User: The target is TraI, a conjugative transfer relaxase from Gammaproteobacteria.

Target sequence: MQRQQMVNFVKDLPILLTDGDYPDVDHSADGIRVTIQTLRQVANAHGIPAGQLLRGISASDECQFDEGETVLFTAHAKR

Starting antibody Fv, numbered sequentially along each chain: VH: EVQLVQSGRGLVRPGGSLRLSCAASGFTFSSNPMSWVRQGPGMGLEWVSTIFLSPSLTYYVDSVKGRFTISRDNSKDTLFLHMTSLRAEDTAVYYCAKNGVSLGLLLGFDSWGQGTLVTVSS VL: DIVMTQSPSTLSASVGDRVTITCRASQSIGNYLAWYQQKPGKAPKLLMYKADTLQTGVPSRFSGSGSGTEFTLTISSLQTDDFATYYCQKHRYLPFTFGPGTKVEIK

Computed backbone of the complex, before any changes:
């Protein structure tokens, strides 16, 4: 997957995770928190190597890895 | 101010093709999912298609799958609907619409274009 | 797919009346329901989302309620500007299906 395609896909993840029925997606005032396990499932469903997706997430200013093997997606456009 | 300005009306024979456009302004186009909604004469609203931020993430109502293609050009803030194999039942006003988004949640269509009448007739 | 229905299909009312419109989903959609108003020859206008959250600029006489499978839109005191067709819509869980509409007419 090209770099720009990965950037766009990572920006879609909050919407995809929210529109799906994933039990471990947590919505709060801080944004959306999800497990790495669920992100691996999403990557697989879209034919994306999970390592590639996780690298894309780690490169994003709108995401951060949290304790407990979760990722926080900030709903706000900027940090 | 959010504005969605659509292409003018189209008249097409059955089996024909047409491309609709929708020019956006007043918001960050590339950060919003975009949709098409149609309304047949005297009929209710029907969701037709949605495109996410990723141009390859596209979704369609069953009746148009394989015939319609939604696309976006983020460099020109423009949404498109390419329609092929048109049928009489595709006759409708086609609206482009912007999804609101907050905390990853789609909030319905908070802005609408003026509509484009498409008539499919012999 | 989740089917959206509305009742009544047509409602006759007078200025000042309290009007209630019902929307029903075939399966639970949580609170992810939007309401739209449409006048003849015009694009729809979003009134509210998440069942009861008013869109900016919508008069406070409009209110919404419900969750799960049954939702209502209430106009507390009908005004002349409110004669229109009202649509509900599931705004989560693709496809984003509309209800068939409720036309509010002058009695």
């Amino acid at each position: 997957m090209q770099r720009q395609q990965m950037v766009n896909f990572v920006k879609d993840l909050p919407i995809l995770l929210t529109d799906g029925d994933y039990p471990d997606v947590d919505h709060s005032a801080d944004g959306i928190r999800v497990t790495i396990q669920t992100l691996r499932q999403v990557a697989n469903a879209h034919g994306i190597p999970a390592g590639q997706l996780l690298r894309g997430i780690s490169a994003s200013d709108e995401c951060q890895f949290d304790e407990g093997e979760t990722v926080l997606f900030t709903a706000h456009a900027k940090r | 101010e959010v504005q969605l300005v659509q292409s003018g009306r189209g008249l097409v024979r059955p089996g024909g093709s047409l491309r609709l456009s929708c020019a956006a302004s007043g918001f960050t186009f590339s950060s919003n999912p975009m949709s098409w909604v149609r309304q047949g004469p005297g009929m209710g609203l029907e969701w037709v298609s949605t495109i996410f931020l990723s141009p390859s993430l596209t979704y369609y109502v069953d009746s148009v799958k394989g015939r319609f293609t939604i696309s976006r050009d983020n460099s020109k803030d423009t949404l498109f609907l390419h329609m092929t194999s048109l049928r009489a039942e595709d006759t409708a006003v086609y609206y482009c619409a912007k999804n609101g988004v907050s905390l990853g949640l789609l909030l319905g269509f908070d802005s609408w274009g003026q509509g484009t009448l498409v008539t499919v007739s012999s | 797919d989740i089917v959206m229905t509305q009742s009544p299909s047509t409602l006759s009312a007078s200025v000042g009346d309290r009007v209630t419109i019902t929307c029903r989903a075939s399966q639970s959609i949580g609170n992810y329901l939007a309401w739209y108003q449409q006048k003849p020859g015009k694009a729809p206008k979003l009134l509210m989302y998440k069942a009861d959250t008013l869109q900016t600029g919508v008069p406070s006489r409009f209110s919404g309620s419900g969750s799960g499978t049954e939702f209502t839109l209430t106009i507390s005191s009908l005004q002349t500007d409110d004669f229109a067709t009202y649509y509900c819509q599931k705004h989560r869980y693709l496809p984003f299906t509309f209800g068939p509409g409720t036309k509010v007419e002058i009695k």

All structures and binding effects here are computed, not measured.

VL Arg92 hydrogen-bonds to the backbone of target Thr18 and Gly20. Is the R92N variant predicted to be worse at binding than the starting design?

Reply: Yes, far worse, and the model cannot place it reliably on the target. Asparagine may be too short to reach those backbone groups. The starting design remains the baseline.

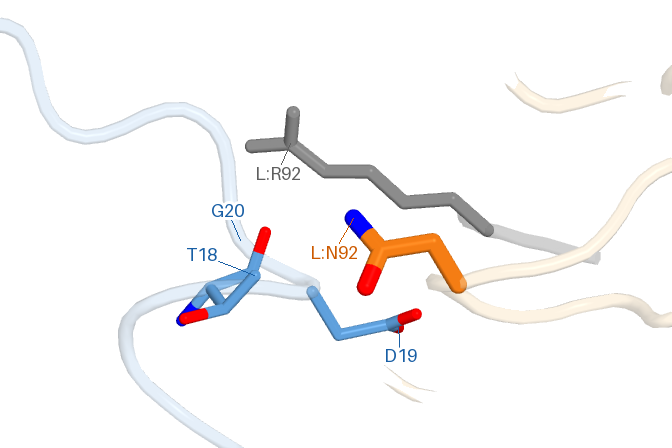
VL R92N laid onto the earlier pose near target Thr18, Asp19 and Gly20, with the old side chain gray, the new one orange and target residues blue. Only one of the repeated predictions is pictured each time, with dashes for its possible hydrogen bonds; the text follows the consensus of the predictions, so the two can differ.

User: VH Leu57, in CDR-H2, rests against target Phe9, Asp12 and Leu16. If the binder carried L57K, would its predicted binding get stronger?

Reply: No, it would weaken instead, and no dependable pose emerges. A charged side chain probably suits the nonpolar surface of Phe9 and Leu16 poorly, even with Asp12 nearby.

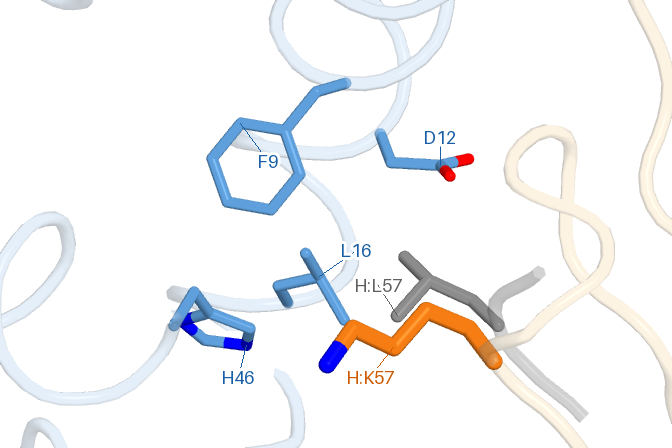
VH L57K with target Phe9, Asp12, Leu16 and His46.

User: VH Ser31, in CDR-H1, has no lasting contact with the target. Does the S31D variant retain less predicted affinity than the baseline?

Reply: No, it holds more and becomes the baseline. Asp31 forms a backbone hydrogen bond with target Arg79. In VH, Val101 now also packs against that arginine, while Ser102 and Leu107 meet target Lys78. A negative charge plausibly suits this basic neighborhood.

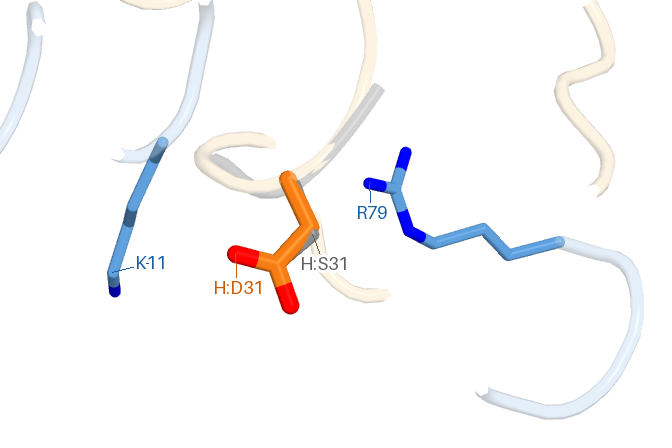
VH S31D with target Lys11 and Arg79.

User: In VH, Pro55 grazes target Asn8, Leu57 covers Phe9, Asp12 and Leu16, Leu103 touches Ala75, and Leu107 touches Lys78. Is combining P55I, L57F, L103I and L107H likely to strengthen binding?

Reply: No, it probably weakens it greatly. The modelled placement is uncertain, so contacts offer no explanation and no single mutation can be blamed.

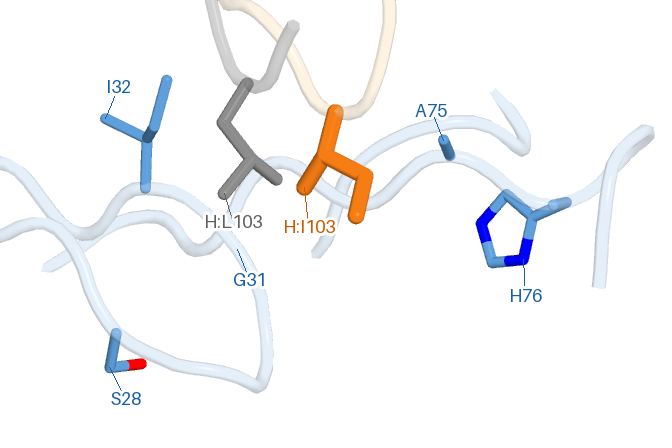
VH L103I with target Ser28, Gly31, Ile32, Ala75 and His76.

User: VH Tyr59 brushes target Leu16 and His46, while VH Ser102, Leu103 and Leu106 pack against target Lys78, Ala75 and Ile15, respectively. Is a design with Y59I, S102L, L103N and L106I predicted to bind worse than the baseline?

Reply: Yes, much worse, again without a trustworthy pose. Three changes in CDR-H3 could reshape that loop, but their effects cannot be separated from that of Y59I.

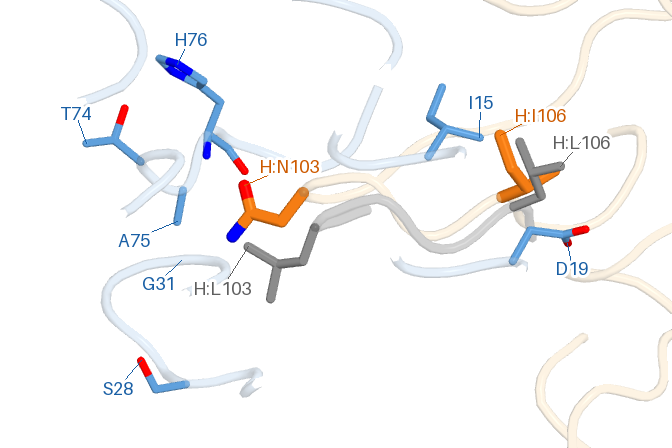
VH L103N and L106I laid onto the earlier pose, with target Ile15, Asp19, Ser28, Gly31, Thr74, Ala75 and His76.

User: VH Leu107 lies against target Lys78. With L107S alone, would modelled binding get stronger?

Reply: No, it would weaken. Serine hardly reaches Lys78, and two hydrogen bonds disappear: VL Tyr49 to that lysine, and VL Arg92 to the target's Gly20 backbone. In this baseline, leucine may steady the lysine by supporting its hydrocarbon stem.

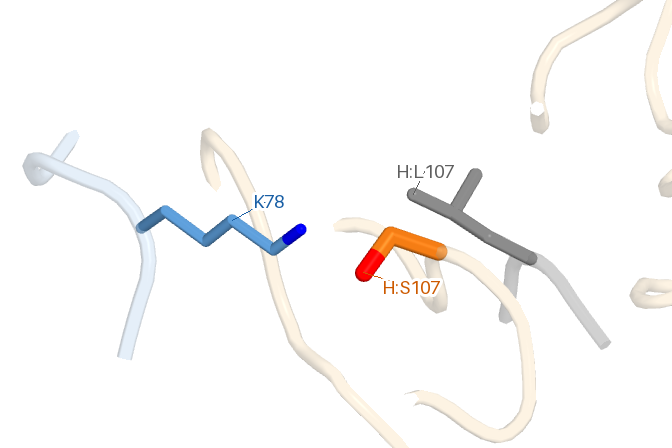
VH L107S with target Lys78.

User: VH Val101 packs against target Ile15 and Arg79, and its backbone hydrogen-bonds to that of Arg79. Does the V101N variant retain less predicted affinity?

Reply: Yes, it retains less. Asparagine only skims target Ile15 and Lys78. VL Arg92 gains packing with target Thr18, but VH Asp31, Ser102 and Leu105 each lose a contact. A nonpolar side chain seems better at seating this part of the loop.

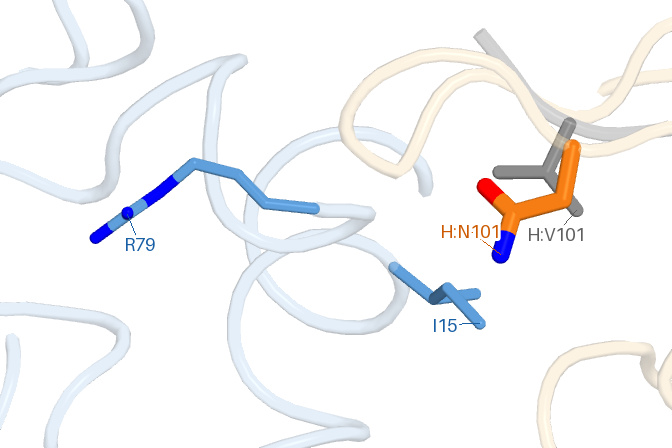
VH V101N with target Ile15 and Arg79.

User: VH Ser54 hydrogen-bonds to target Asp12 and the backbone of Asn8 and Phe9, and VH Gly100 grazes target Arg79. VL Tyr49 bonds to target Lys78, and VL Leu94 makes a backbone hydrogen bond with target Asp19. Are VH S54H and G100E with VL Y49P and L94Y likely to strengthen binding?

Reply: No, the set is probably neutral, so the baseline stays. His54 keeps the backbone bond to Asp12 and trades the others for packing against target Met1, Gln5, Asn8 and Phe9. Glu100 and Pro49 make no stable contact, Tyr94 only brushes Asp19, and the binder's hydrogen bonds with Arg79 go. The added packing may offset these losses.

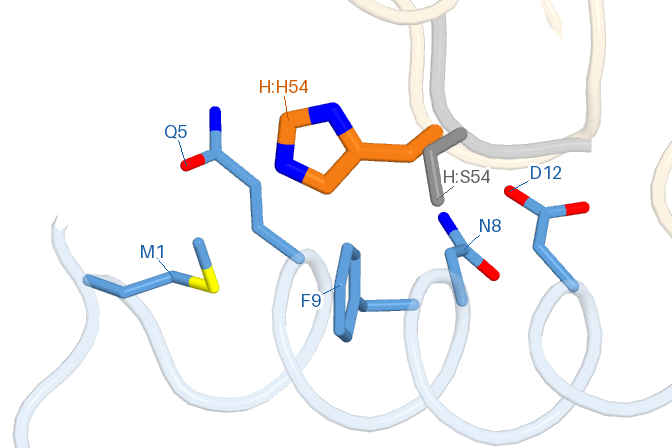
VH S54H with target Met1, Gln5, Asn8, Phe9 and Asp12.

User: VH Gly104 lightly touches target Pro14, Ile15, Thr18 and Ile32. VH Leu107 packs against target Lys78, to which VL Gln55 hydrogen-bonds. VL Arg92 bonds to the target backbone at Thr18 and Gly20 and lies against Asp19. Is a design with VH G104L and L107S plus VL Q55E and R92T predicted to bind worse?

Reply: No, it's better, and all four mutations enter the baseline. Leu104 nestles among target Pro14, Gly31, Ile32, Phe73, Thr74 and Ala75, and VH Leu105 gains contact with Ile32. Ser107 and Glu55 have no persistent contacts, and Thr92 only grazes Thr18 and Asp19. Filling that largely nonpolar pocket may outweigh the lost contacts, though this design isolates no mutation. Evidently, Leu107 and Arg92 can be spared in this combination.

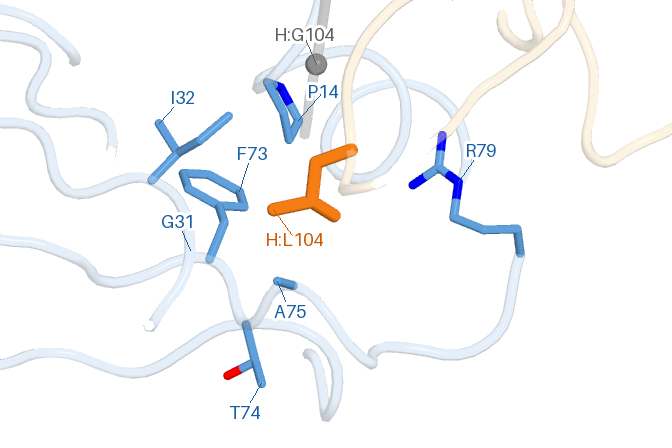
VH G104L with target Pro14, Gly31, Ile32, Phe73, Thr74, Ala75 and Arg79.

User: VH Leu57 still covers target Phe9, Asp12 and Leu16. If the binder carried L57H, would predicted binding get stronger?

Reply: No, it would weaken sharply. Histidine touches the same residues and adds a hydrogen bond to Asp12. However, VH Phe52 loses its packing with Asp12 and Leu16, and VH Ser54 loses its bond to the Phe9 backbone. The polar ring appears to unsettle its neighbors.

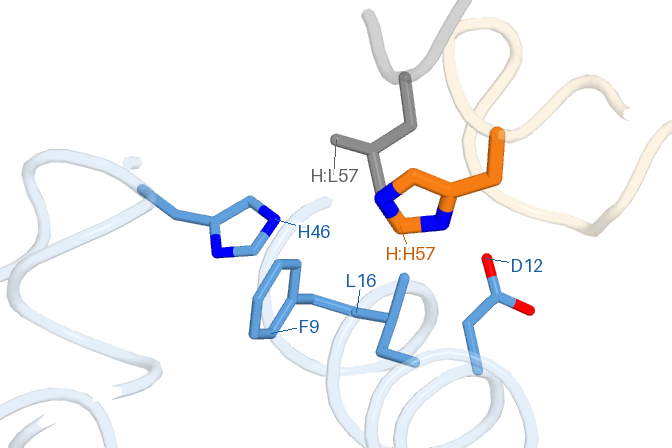
VH L57H with target Phe9, Asp12, Leu16 and His46.

User: VH Val101 now packs only against target Arg79. Does the V101L variant retain less predicted affinity?

Reply: No, it retains about the same, and valine stays. Leucine reaches target Ile15 as well as Arg79, and forms a backbone-to-backbone hydrogen bond with the latter, to no clear benefit. Either aliphatic side chain seems adequate.

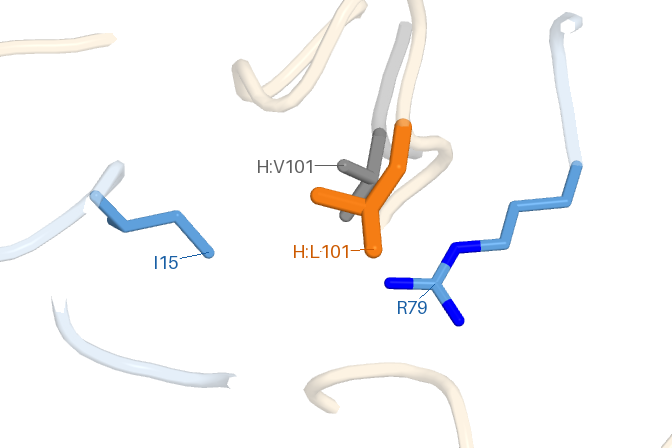
VH V101L with target Ile15 and Arg79.

User: VH Tyr59 makes only glancing contact with target Leu16. Is Y59K likely to strengthen binding?

Reply: No, it probably weakens it a great deal. Lysine forms a salt bridge with target Asp19, but the pose shifts. Although new contacts appear elsewhere, VH Phe52 comes away from target Asp12 and Leu16, and VH Ser54 loses its bond to target Phe9. The ion pair may come at the cost of CDR-H2's fit.

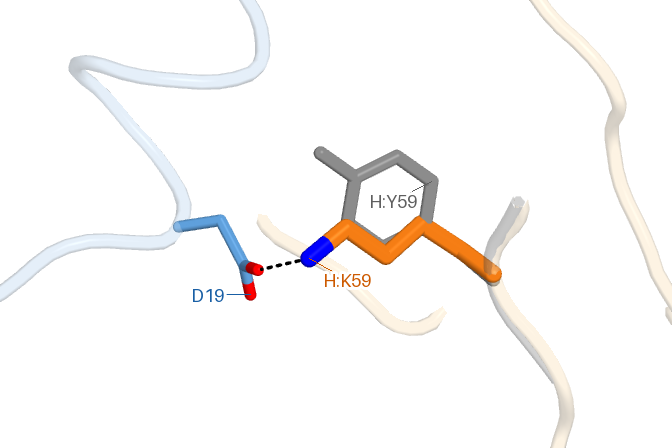
VH Y59K with target Asp19, the old binder laid onto the new pose.

User: VH Pro33, in CDR-H1, just brushes target Ile15. Is the P33Y variant predicted to be worse at binding than the baseline?

Reply: No, it's better and becomes the baseline. Tyr33 packs against Ile15 and hydrogen-bonds to target Asp12. VH Leu53 gains contacts with target Asn8, and VH Leu105 with Ile15, while a few others fade, including VH Val101 with target Arg79. A ring tipped with a hydroxyl likely suits this spot, where nonpolar and acidic residues share a helix face.

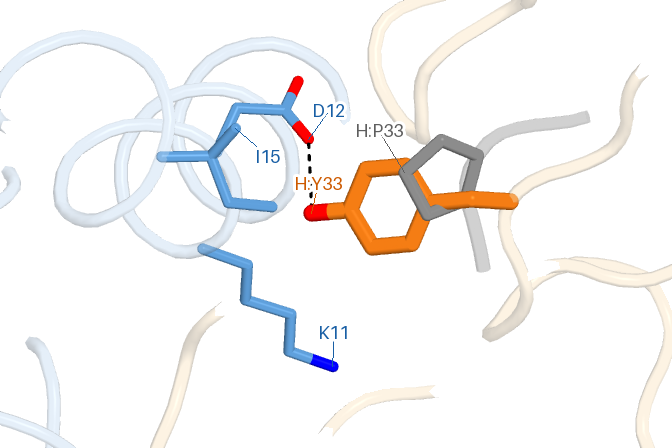
VH P33Y with target Lys11, Asp12 and Ile15.

User: VH Leu104 sits among target Pro14, Ile32, Phe73, Thr74 and Ala75, and VH Leu106 touches target Ile15. VL Tyr32 grazes target His27, and VL Tyr93 rests on target Thr18. With VH L104V and L106M plus VL Y32E and Y93F, would modelled binding get stronger?

Reply: No, it would become far weaker. Met106 and Phe93 preserve their contacts, but Val104 no longer reaches Ile32, Glu32 has no steady partner, and VH Leu57 loses target Phe9. An underfilled pocket may contribute, though the cause cannot be assigned to one mutation.

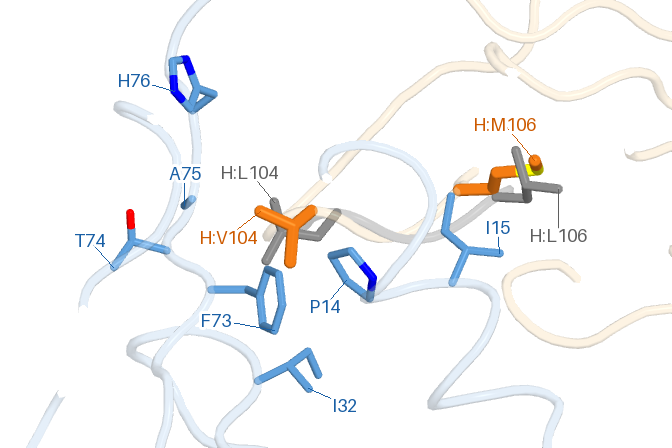
VH L104V and L106M with target Pro14, Ile15, Ile32, Phe73, Thr74, Ala75 and His76.

User: Take VH Leu104 by itself, in that same pocket. Does the L104G reversion retain less predicted affinity?

Reply: Yes, it retains less. Glycine only skims target Pro14 and Ile15. VL Tyr32 gains contacts with target His27, but VH Asp31 loses the salt bridge it makes with target Lys11 in the baseline. This single change shows that Leu104 contributes, presumably by filling the pocket.

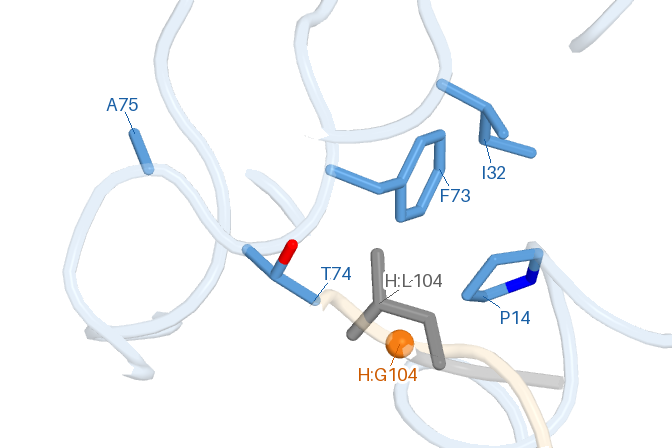
VH L104G with target Pro14, Ile32, Phe73, Thr74 and Ala75.

User: In VH, Asp31 pairs with target Lys11, Phe52 packs against target Asp12, Ile15 and Leu16, and Ser54 bonds to target Asp12 and the Phe9 backbone. VL Thr92 grazes target Thr18 and Asp19. Are VH D31Y, F52T and S54Q with VL T92Y likely to strengthen binding?

Reply: No, they probably weaken it severely, and the model finds no convincing pose. Removing an ion pair, an aromatic contact and a small hydrogen-bond donor together may be too much, but their shares are unknown.

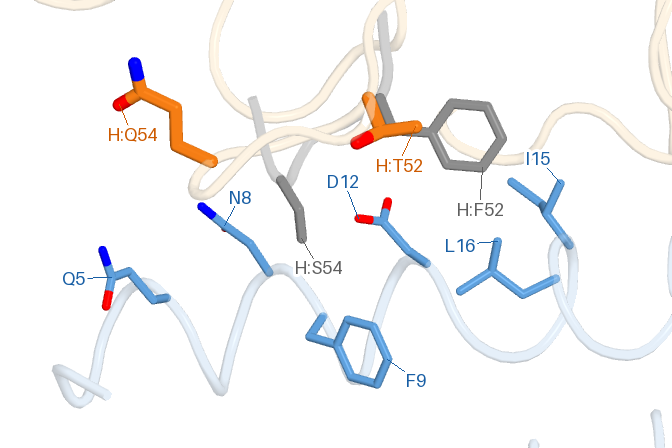
VH S54Q and F52T laid onto the earlier pose, with target Gln5, Asn8, Phe9, Asp12, Ile15 and Leu16.

User: VH Leu104 contacts target Pro14, Ile32, Phe73, Thr74 and Ala75. Is the L104I variant predicted to bind worse than the baseline?

Reply: Yes, worse. Isoleucine touches the same residues, and VH Leu103 even gains contact with Ala75, so the contacts don't explain the drop. Branching closer to the backbone may fit less comfortably.

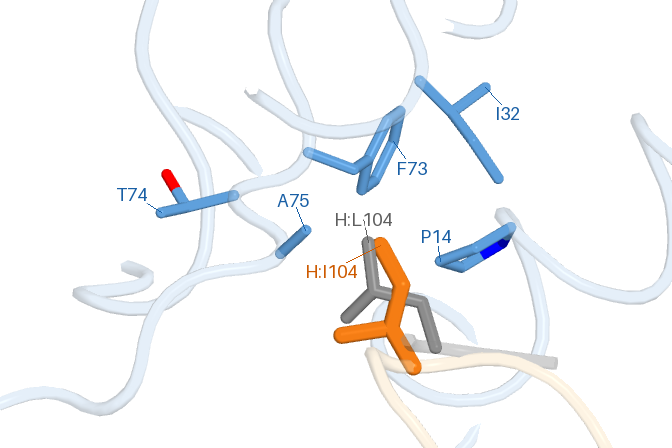
VH L104I with target Pro14, Ile32, Phe73, Thr74 and Ala75.

User: VH Leu57 lies across target Phe9, Asp12 and Leu16. If the binder carried L57N, would predicted binding get stronger?

Reply: No, it would weaken greatly. Asparagine hydrogen-bonds to Asp12 but gives up leucine's packing, and VH Phe52 loses Leu16. Together with lysine and histidine, this suggests that polar groups cannot replace leucine's nonpolar fit.

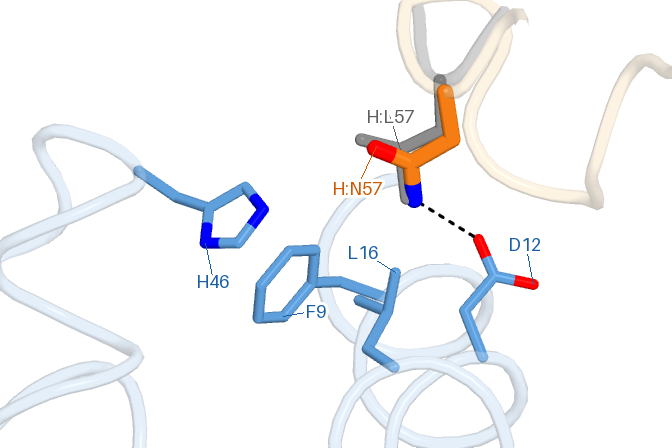
VH L57N with target Phe9, Asp12, Leu16 and His46.

User: Which design is best overall?

Reply: The one carrying VH S31D, P33Y, G104L and L107S with VL Q55E and R92T. It is predicted to bind far better than the starting design, with a confidently modelled interface.

Its sequences are: VH: EVQLVQSGRGLVRPGGSLRLSCAASGFTFSDNYMSWVRQGPGMGLEWVSTIFLSPSLTYYVDSVKGRFTISRDNSKDTLFLHMTSLRAEDTAVYYCAKNGVSLLLLSGFDSWGQGTLVTVSS VL: DIVMTQSPSTLSASVGDRVTITCRASQSIGNYLAWYQQKPGKAPKLLMYKADTLETGVPSRFSGSGSGTEFTLTISSLQTDDFATYYCQKHTYLPFTFGPGTKVEIK

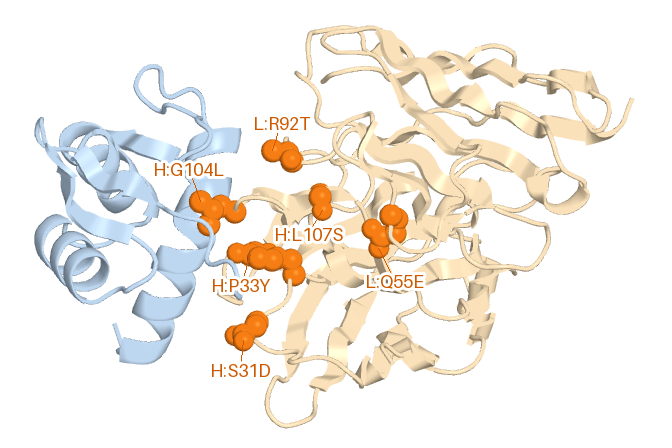
The whole final complex, with the target pale blue, the binder pale orange and side chains that differ from the start as orange spheres.

User: What does this target want from a binder?

Reply: The predictions favor a close fit along the target helix from Asn8 to Asp19. In VH, that means acidic Asp31 opposite target Lys11, Tyr33 bridging target Asp12 and Ile15, and Ser54 hydrogen-bonding to Asp12, with Phe52, Leu53 and Leu57 supplying nonpolar packing. They also favor leucine at VH 104, in the pocket around target Pro14, Ile32 and Phe73. VH Leu105 and Leu106 cover target Ile15, while VL Tyr93 and Leu94 meet target Thr18 and Asp19.

They disfavor polar or charged residues at VH 57, lysine at VH 59, asparagine at VH 101, and glycine or isoleucine at VH 104. Replacing VL Arg92 or VH Leu107 looks costly alone, and is tolerated here only in the combination that includes Leu104. Above all, the models count against adding a hydrogen bond or salt bridge that disturbs CDR-H2's packing on the helix.